# Fitting a nanobody to a helix, a loop and a strand

How does a binder cover a surface that mixes greasy side chains with polar groups? Burying hydrocarbon is usually favorable, but a buried hydroxyl or backbone amide gives up water and needs a new partner. That is the problem posed by our target, a putative pterin-4-alpha-carbinolamine dehydratase from Comamonadaceae. Every structure and every effect on binding discussed here is inferred by computation, and none has been observed in an experiment.

The target sequence is: MNPIHQNRHALSATEIVTQLSKLNGEQAMGWLLIDGALEKSFNFKNFHETIGFVNAVAYICNTENHHPDLAVSYSKCTLRFCTHDFKSLSISDFFCASKVDALLS

Our starting binder is a 118-residue nanobody: QVQLVESGGGLVQAGGSLRLSCVVSGSYSRVYYIGWYRQAPGKQRELVAAIVSGMGPDYVDSVKGRFTISKDNAKKTVYLQMNSLKPEDTADYFCNLQGRSGRVTNVWGQGTQVTVSS

Structure prediction before any mutation:
């Protein structure tokens, strides 16, 4: 069990912005804070690659017991992380987002 | 397309005050967050204050009680009022905004220098 998930709490505004900056670095097109959630869209060559990515995300999120909302089309997957118990963001959202970014680095 | 222009930096004696302005130009339908950051020579850029949509202003401990972030929607301007300035507040100050202008954008200003003399 990941200790982060056992000690979750709703993040303050400065904690959210700090974590978002660490997650994205200086990239303009990284994860976005949209309506209280972390969101990023990923584009692929075809459906096989898109579903392969979705499956990899599922394994990460199952391991962390923290799951995003997904919107999947032929060549695009949009992930949206939020901590539903708080209806806001926790450190788990940022941790899972970083693991997803590592899949493609 | 959204652009940010900071102003109001300068040289001030310790204990003094400055008000930084960040003028937001272009059209946007929604602001998700606004933040002020600073970067001292040889140090990493650090967050100072932020407003996240749906939450009130928030500050890092080193500036609580001294700095106030606010916005004027009519003037499309974000402010950082800095009081009781200390030499350790010397830095380049940057504003940062994430908002929607058609697409979601994450925009930085060019920065404004604040120098606090002892």
């Amino acid at each position: 069990m990941n200790p982060i998930h056992q000690n979750r709490h709703a993040l303050s505004a400065t904690e959210i912005v700090t974590q978002l900056s660490k997650l994205n670095g200086e990239q303009a097109m990284g994860w976005l804070l949209i309506d209280g959630a972390l969101e990023k869209s990923f584009n692929f060559k075809n459906f096989h690659e898109t579903i392969g990515f979705v499956n990899a995300v599922a394994y990460i999120c199952n391991t962390e017991n923290h799951h995003p909302d997904l919107a999947v089309s032929y060549s695009k997957c949009t992930l949206r992380f939020c901590t539903h118990d708080f209806k806001s963001l926790s450190i788990s959202d940022f941790f899972c987002a970083s693991k997803v970014d590592a899949l493609l680095s | 397309q959204v652009q940010l222009v900071e102003s109001g930096g300068g040289l001030v004696q310790a204990g003094g005050s400055l008000r930084l302005s960040c003028v937001v130009s272009g059209s946007y339908s929604r602001v998700y967050y606004i933040g002020w950051y600073r970067q001292a020579p040889g140090k990493q850029r650090e967050l100072v204050a932020a407003i996240v949509s749906g939450m009130g202003p928030d500050y890092v401990d080193s500036v609580k009680g001294r700095f106030t972030i606010s916005k004027d929607n009519a003037k499309k301007t974000v402010y950082l009022q800095m009081n009781s300035l200390k030499p350790e507040d010397t830095a380049d100050y940057f504003c940062n905004l994430q908002g929607r202008s058609g697409r979601v954008t994450n925009v930085w200003g060019q920065g404004t220098q604040v120098t606090v003399s002892s």

Residues are numbered sequentially along each chain, rather than by an antibody scheme. The site runs from a target helix carrying A13, T14, I16, V17 and L20, through a loop, to a strand carrying L32 and L33.

At the outset, the binder's V52, M55 and D58 in CDR2 and its framework residue L47 meet the helix. In CDR1, its Y33 bridges helix and strand, while Y32 and R30 reach the strand and the residues just beyond. CDR3 touches the strand through Q98 and V104. Each mutant is made from the best design so far, which we call the parent, and is compared with it.

## M55V

We try M55V, and predicted binding holds steady. The binder's methionine lies against the target's S12, A13 and I16. The shorter valine keeps the first two and lets go of I16, while the binder's A50 picks up A13. That exchange may be roughly even, and the parent stays.

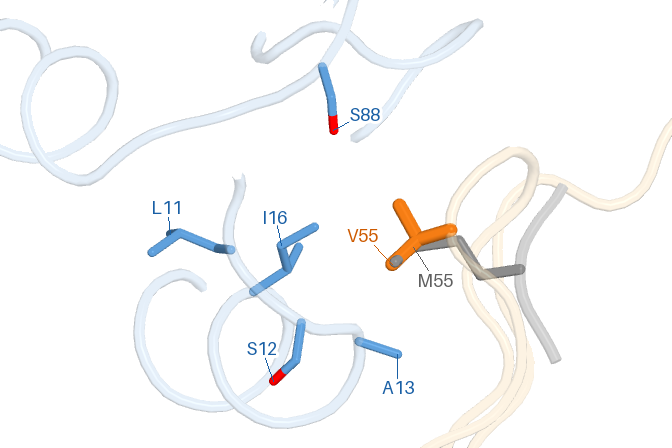
M55V near target S12, A13 and I16, with the old side chain gray, the new one orange and target residues blue, as in all the close-ups. The close-ups each come from a single predicted structure, whose polar contacts are dashed; the text follows the consensus of the predictions, so the two can differ.

## Q98L

The Q98L edit severely compromises predicted affinity. In CDR3, glutamine rests against the target's L32 and hydrogen-bonds to the backbone of its L33. Leucine offers hydrocarbon but cannot make that bond, and the mutant has no reliable modelled pose. The amide probably matters, greasy neighbors notwithstanding.

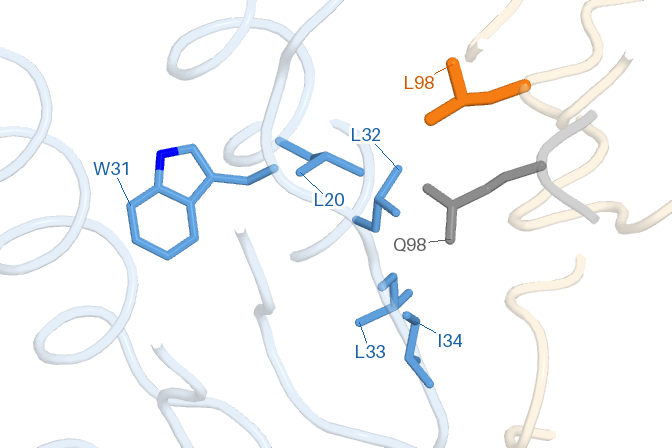
Q98L beside target L32, L33 and I34.

## V52Y

Under V52Y, computed binding is far worse. The CDR2 valine makes a modest contact with the target's A13, and with tyrosine the binder cannot be placed with confidence. A plausible reading is that a large ring does not fit so close to the helix.

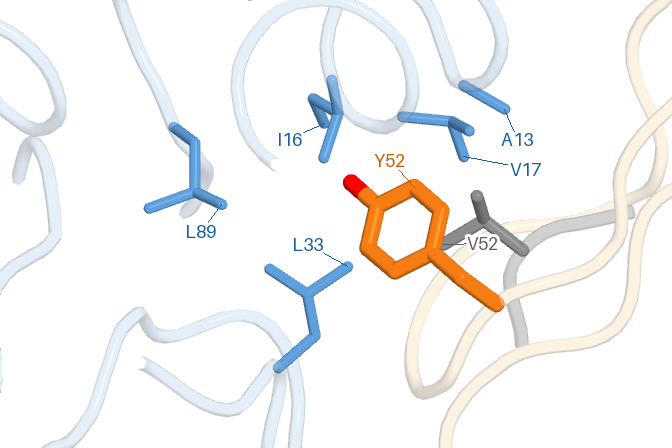
V52Y with target A13, I16 and V17.

## Q98I

With Q98I in place, the binder is predicted to fall far short of the parent. Glutamine's contact with target L32 and bond to the L33 backbone again give way to an uncertain pose. Two differently shaped hydrocarbons now fare alike, which points toward the missing polar group.

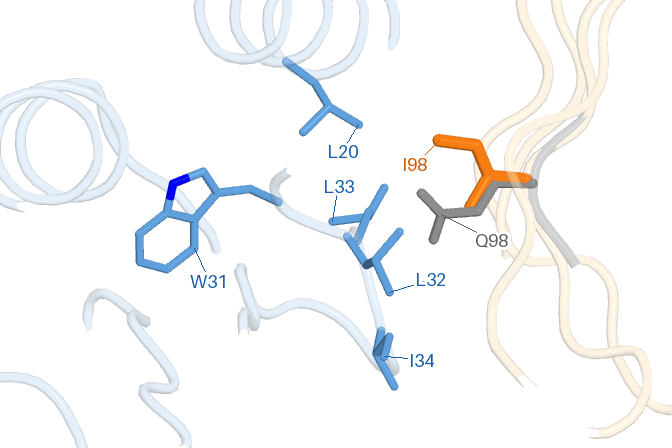
Q98I laid onto the parent's pose, near target L32 and L33.

## R30M

We try R30M, and binding drops in the model. This CDR1 arginine forms a salt bridge with the target's D35. Methionine is long and flexible too, but uncharged, and it finds no lasting contact. In this pose, the charge pair appears to contribute.

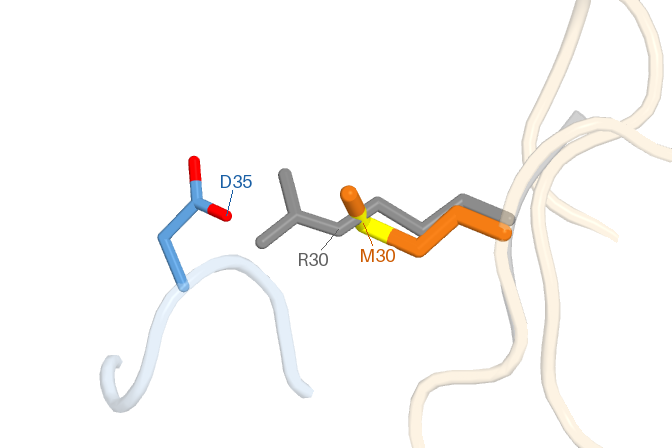
R30M and target D35.

## D58S

The D58S edit sharply weakens predicted affinity. The binder's aspartate hydrogen-bonds to the target's S12 and T14, including the T14 backbone, and sits snugly against A13 and T14. With serine, no dependable pose emerges. It is polar, but perhaps too small to replace both the bonds and the packing.

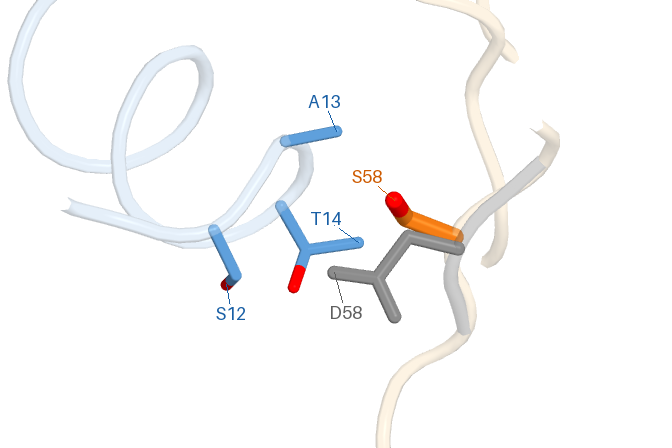
D58S laid onto the parent's pose, beside target S12, A13 and T14.

## Y32W

Under Y32W, modelled binding is worse. The binder's CDR1 tyrosine leans on the target's L33 and I34. Tryptophan offers more surface, yet leaves the pose unresolved, so there may be no room for a wider ring against the strand.

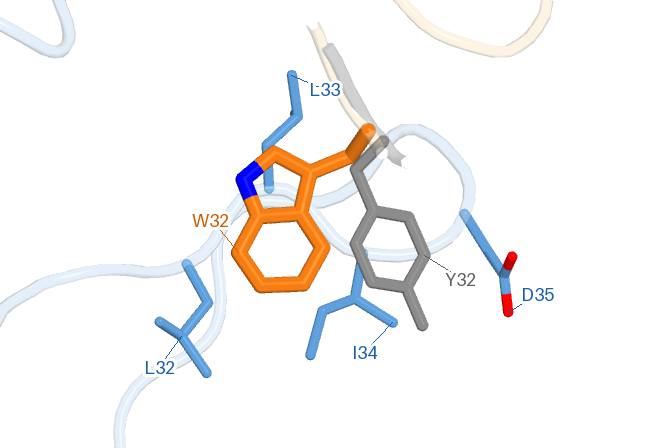
Y32W near target L32, L33, I34 and D35.

## D58Y

With D58Y in place, the binder badly underperforms the parent in the prediction. Aspartate's close contacts with target S12, A13 and T14 are replaced by no trustworthy arrangement. Tyrosine has a hydroxyl, but carries it beyond a bulky ring, probably too far out for this spot.

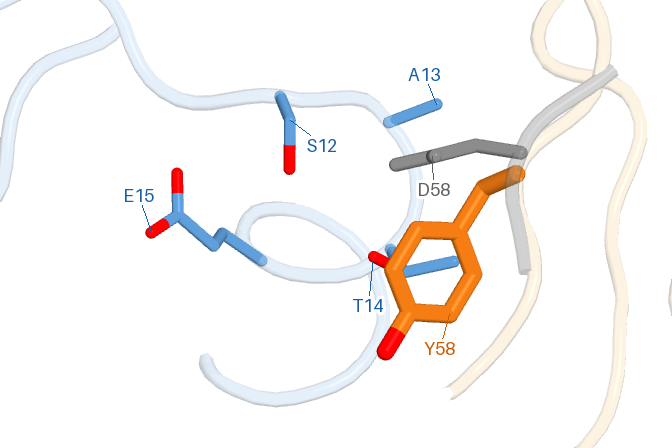
D58Y laid onto the parent's pose, with target S12, A13, T14 and E15.

## Y32S

We try Y32S, and predicted binding rises. Where tyrosine lay on the target's L33 and I34, serine touches L33 and hydrogen-bonds to its backbone. Removing the ring may let a short polar group get in to the strand.

Notice that the whole pose shifts. The binder's R30 trades its D35 salt bridge for contact with I34. Its Y33 leaves target L33 and bonds to S21, its Q98 now meets L20 and N24, and its M55 leaves S12. The gain may belong to this rearrangement as much as to one bond. Y32S is carried forward in the new parent.

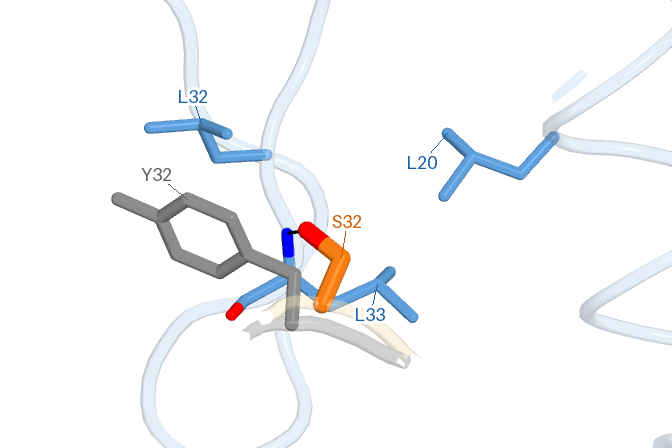
Y32S with the old binder laid onto the new pose, near target L20, L32 and L33.

## Y33I

The Y33I edit leaves predicted affinity about the same. The binder's tyrosine covers target V17 and L20 and bonds to S21, whereas isoleucine covers V17 and L33. Elsewhere, the binder's M55 regains S12, its R30 loses I34, and its Q98 loses L20 and N24. Hydrophobic cover may be enough at this position, but we keep tyrosine.

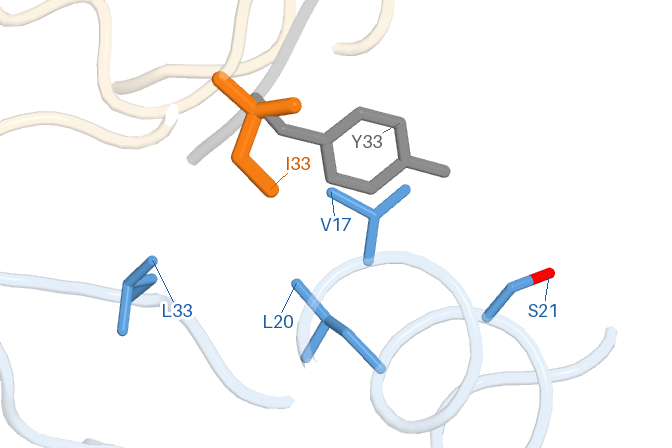
Y33I among target V17, L20, S21 and L33.

## D58I

Under D58I, computed binding is much worse. In this parent, aspartate bonds to target S12 and T14 and to the backbone of A13 and T14. Isoleucine touches A13, T14 and V17 but makes none of those bonds, and the binder's V52 loses A13. Covering a polar spot with pure hydrocarbon is a likely cost.

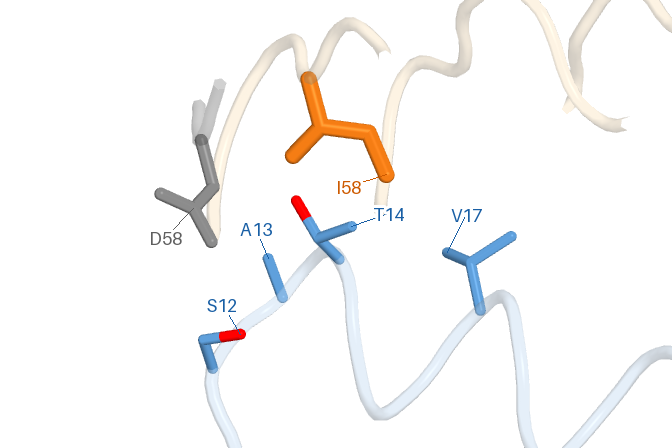
D58I beside target S12, A13, T14 and V17.

## D58F

With D58F in place, the binder is predicted to trail the parent by a wide margin. Phenylalanine cannot reproduce aspartate's bonds around target S12, A13 and T14, and no convincing pose results. As with tyrosine, the ring may simply be too large.

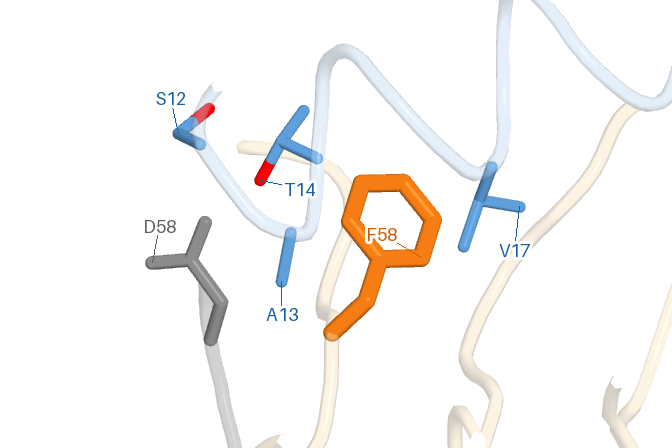
D58F with target S12, A13, T14 and V17.

## D58L

We try D58L, and binding drops steeply in the model. Leucine branches much as aspartate does, but puts methyl groups where oxygens met target S12, A13 and T14. The pose is again uncertain, suggesting that a similar outline is not enough without polarity.

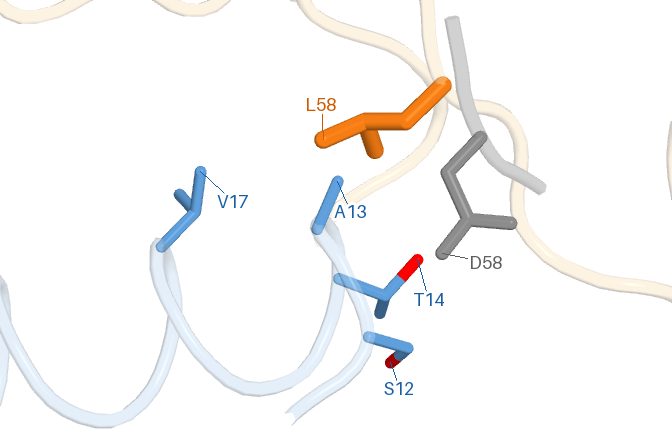
D58L near target S12, A13, T14 and V17.

## M55V revisited

The M55V edit now lowers predicted affinity. Both methionine and valine touch target A13 and I16, so the direct contacts do not explain the difference. Nearby, the binder's V52 gains I16 and its D58 loses the bond to the A13 backbone. An edit that is neutral in one parent need not be neutral in the next, and methionine stays.

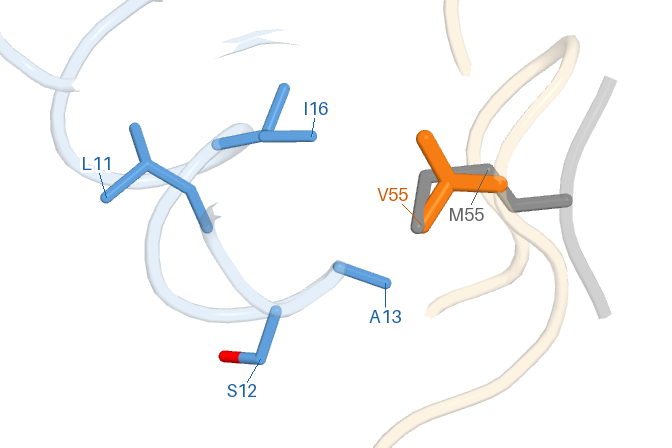
M55V with target L11, S12, A13 and I16.

## S32L

Under S32L, predicted binding is worse. The binder's serine bonds to the backbone of target L33, while leucine only grazes that residue. The binder's Y33 also loses S21, and its Q98 loses L20 and N24. Taken with tyrosine and tryptophan, this suggests that position 32 prefers something small and polar.

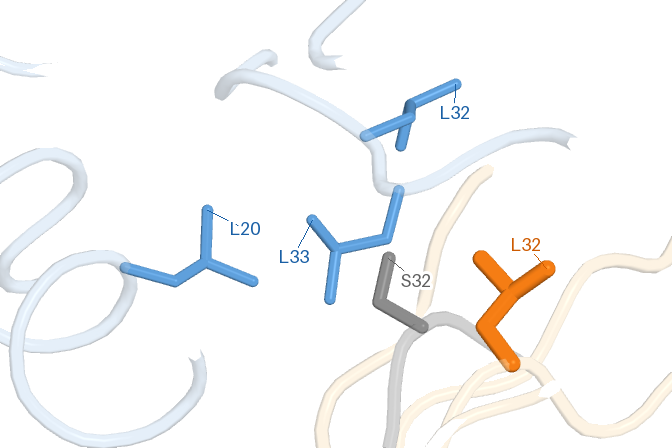
S32L near target L20, L32 and L33.

## Q98E

With Q98E in place, the binder underperforms the parent in the model. Glutamate keeps glutamine's contact with target L20 and its hydrogen bond to N24, although the binder's Y33 loses its bond to S21. Since the local contacts are unchanged, we can only suspect that a charge is costly to bury beside a leucine.

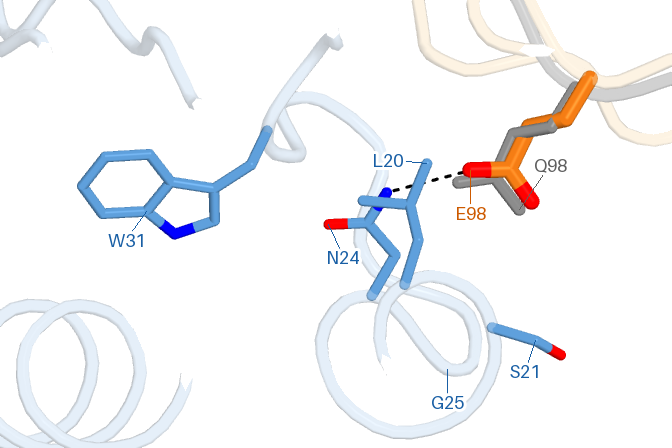
Q98E with target L20, S21 and N24.

## Q98I revisited

We try Q98I on the current parent, and predicted binding drops. Isoleucine keeps the contact with target L20 but gives up the bond to N24. Glutamine has different partners in the two poses, yet a neutral, hydrogen-bonding side chain seems preferred in both, so it stays.

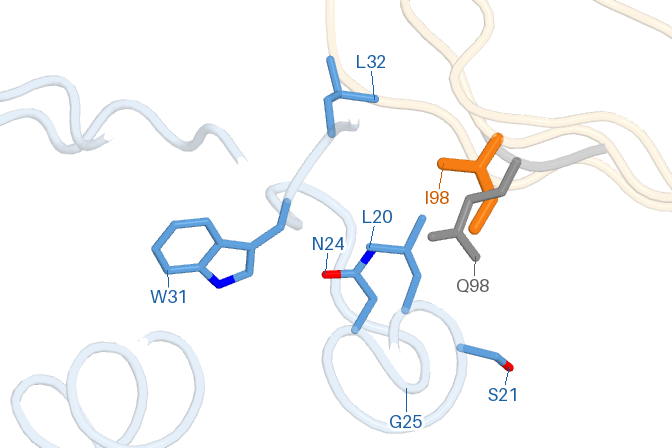
Q98I with target L20, N24 and L32.

## D58T

The D58T edit boosts predicted affinity. Threonine still nestles against target A13 and T14, but makes none of aspartate's hydrogen bonds, so those cannot be indispensable. The binder's A50 gains V17, and its CDR3 residue T105 gains two hydrogen bonds to the backbone of target A28. Meanwhile its Y33 loses S21, V52 loses A13 and Q98 loses L20.

Why threonine? It has more body than serine, which was tried only on the starting design, and it is smaller and more polar than the hydrocarbons and rings. That balance may let the binder settle toward the target's loop, though this is an inference. D58T is carried forward.

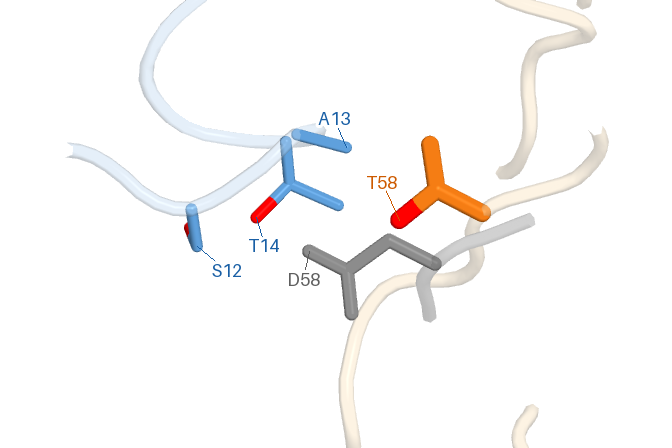
D58T beside target S12, A13 and T14.

## The resulting design

The best design overall carries Y32S and D58T: QVQLVESGGGLVQAGGSLRLSCVVSGSYSRVSYIGWYRQAPGKQRELVAAIVSGMGPTYVDSVKGRFTISKDNAKKTVYLQMNSLKPEDTADYFCNLQGRSGRVTNVWGQGTQVTVSS

It is predicted to bind far better than the start, with moderate confidence in the modelled interface.

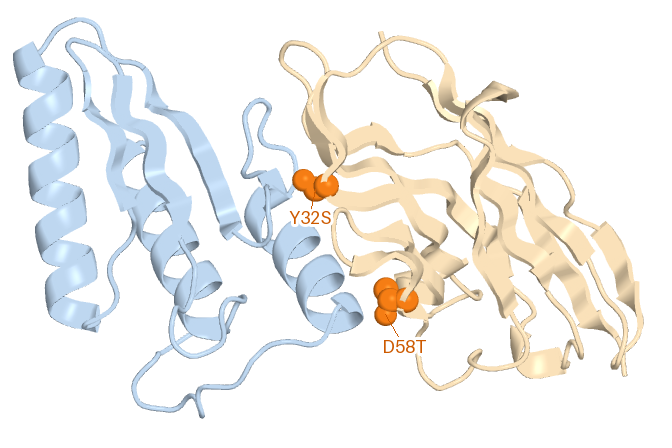
The final complex, with the target pale blue, the binder pale orange and the side chains that differ from the start as orange spheres.

## What this target wants

Along the target helix, the predictions favor nonpolar cover for A13, T14, I16, V17 and L20, supplied by the binder's Y33, L47, A50, M55 and T58. Position 33 accepts tyrosine or isoleucine, and methionine is the safer choice at 55. Position 58 does best with compact, polar threonine, followed by aspartate.

At the strand, they favor a small hydrogen-bonding residue at binder position 32, reaching the backbone of target L33. The binder's R30 ends up against target L32, so its early salt bridge is not a fixed requirement. Position 98 wants neutral glutamine, which bonds to target N24. The binder's R100, R103, T105 and N106 engage the loop at G25, A28, M29 and G30, largely through its backbone, although no mutant tests them.

The predictions argue against rings at binder positions 32, 52 and 58, leucine at 32, plain hydrocarbon at 58 or 98, serine at 58, glutamate at 98 and, at least in the starting pose, methionine at 30. On this partly greasy surface, they favor short polar side chains over added bulk where the binder meets exposed backbone.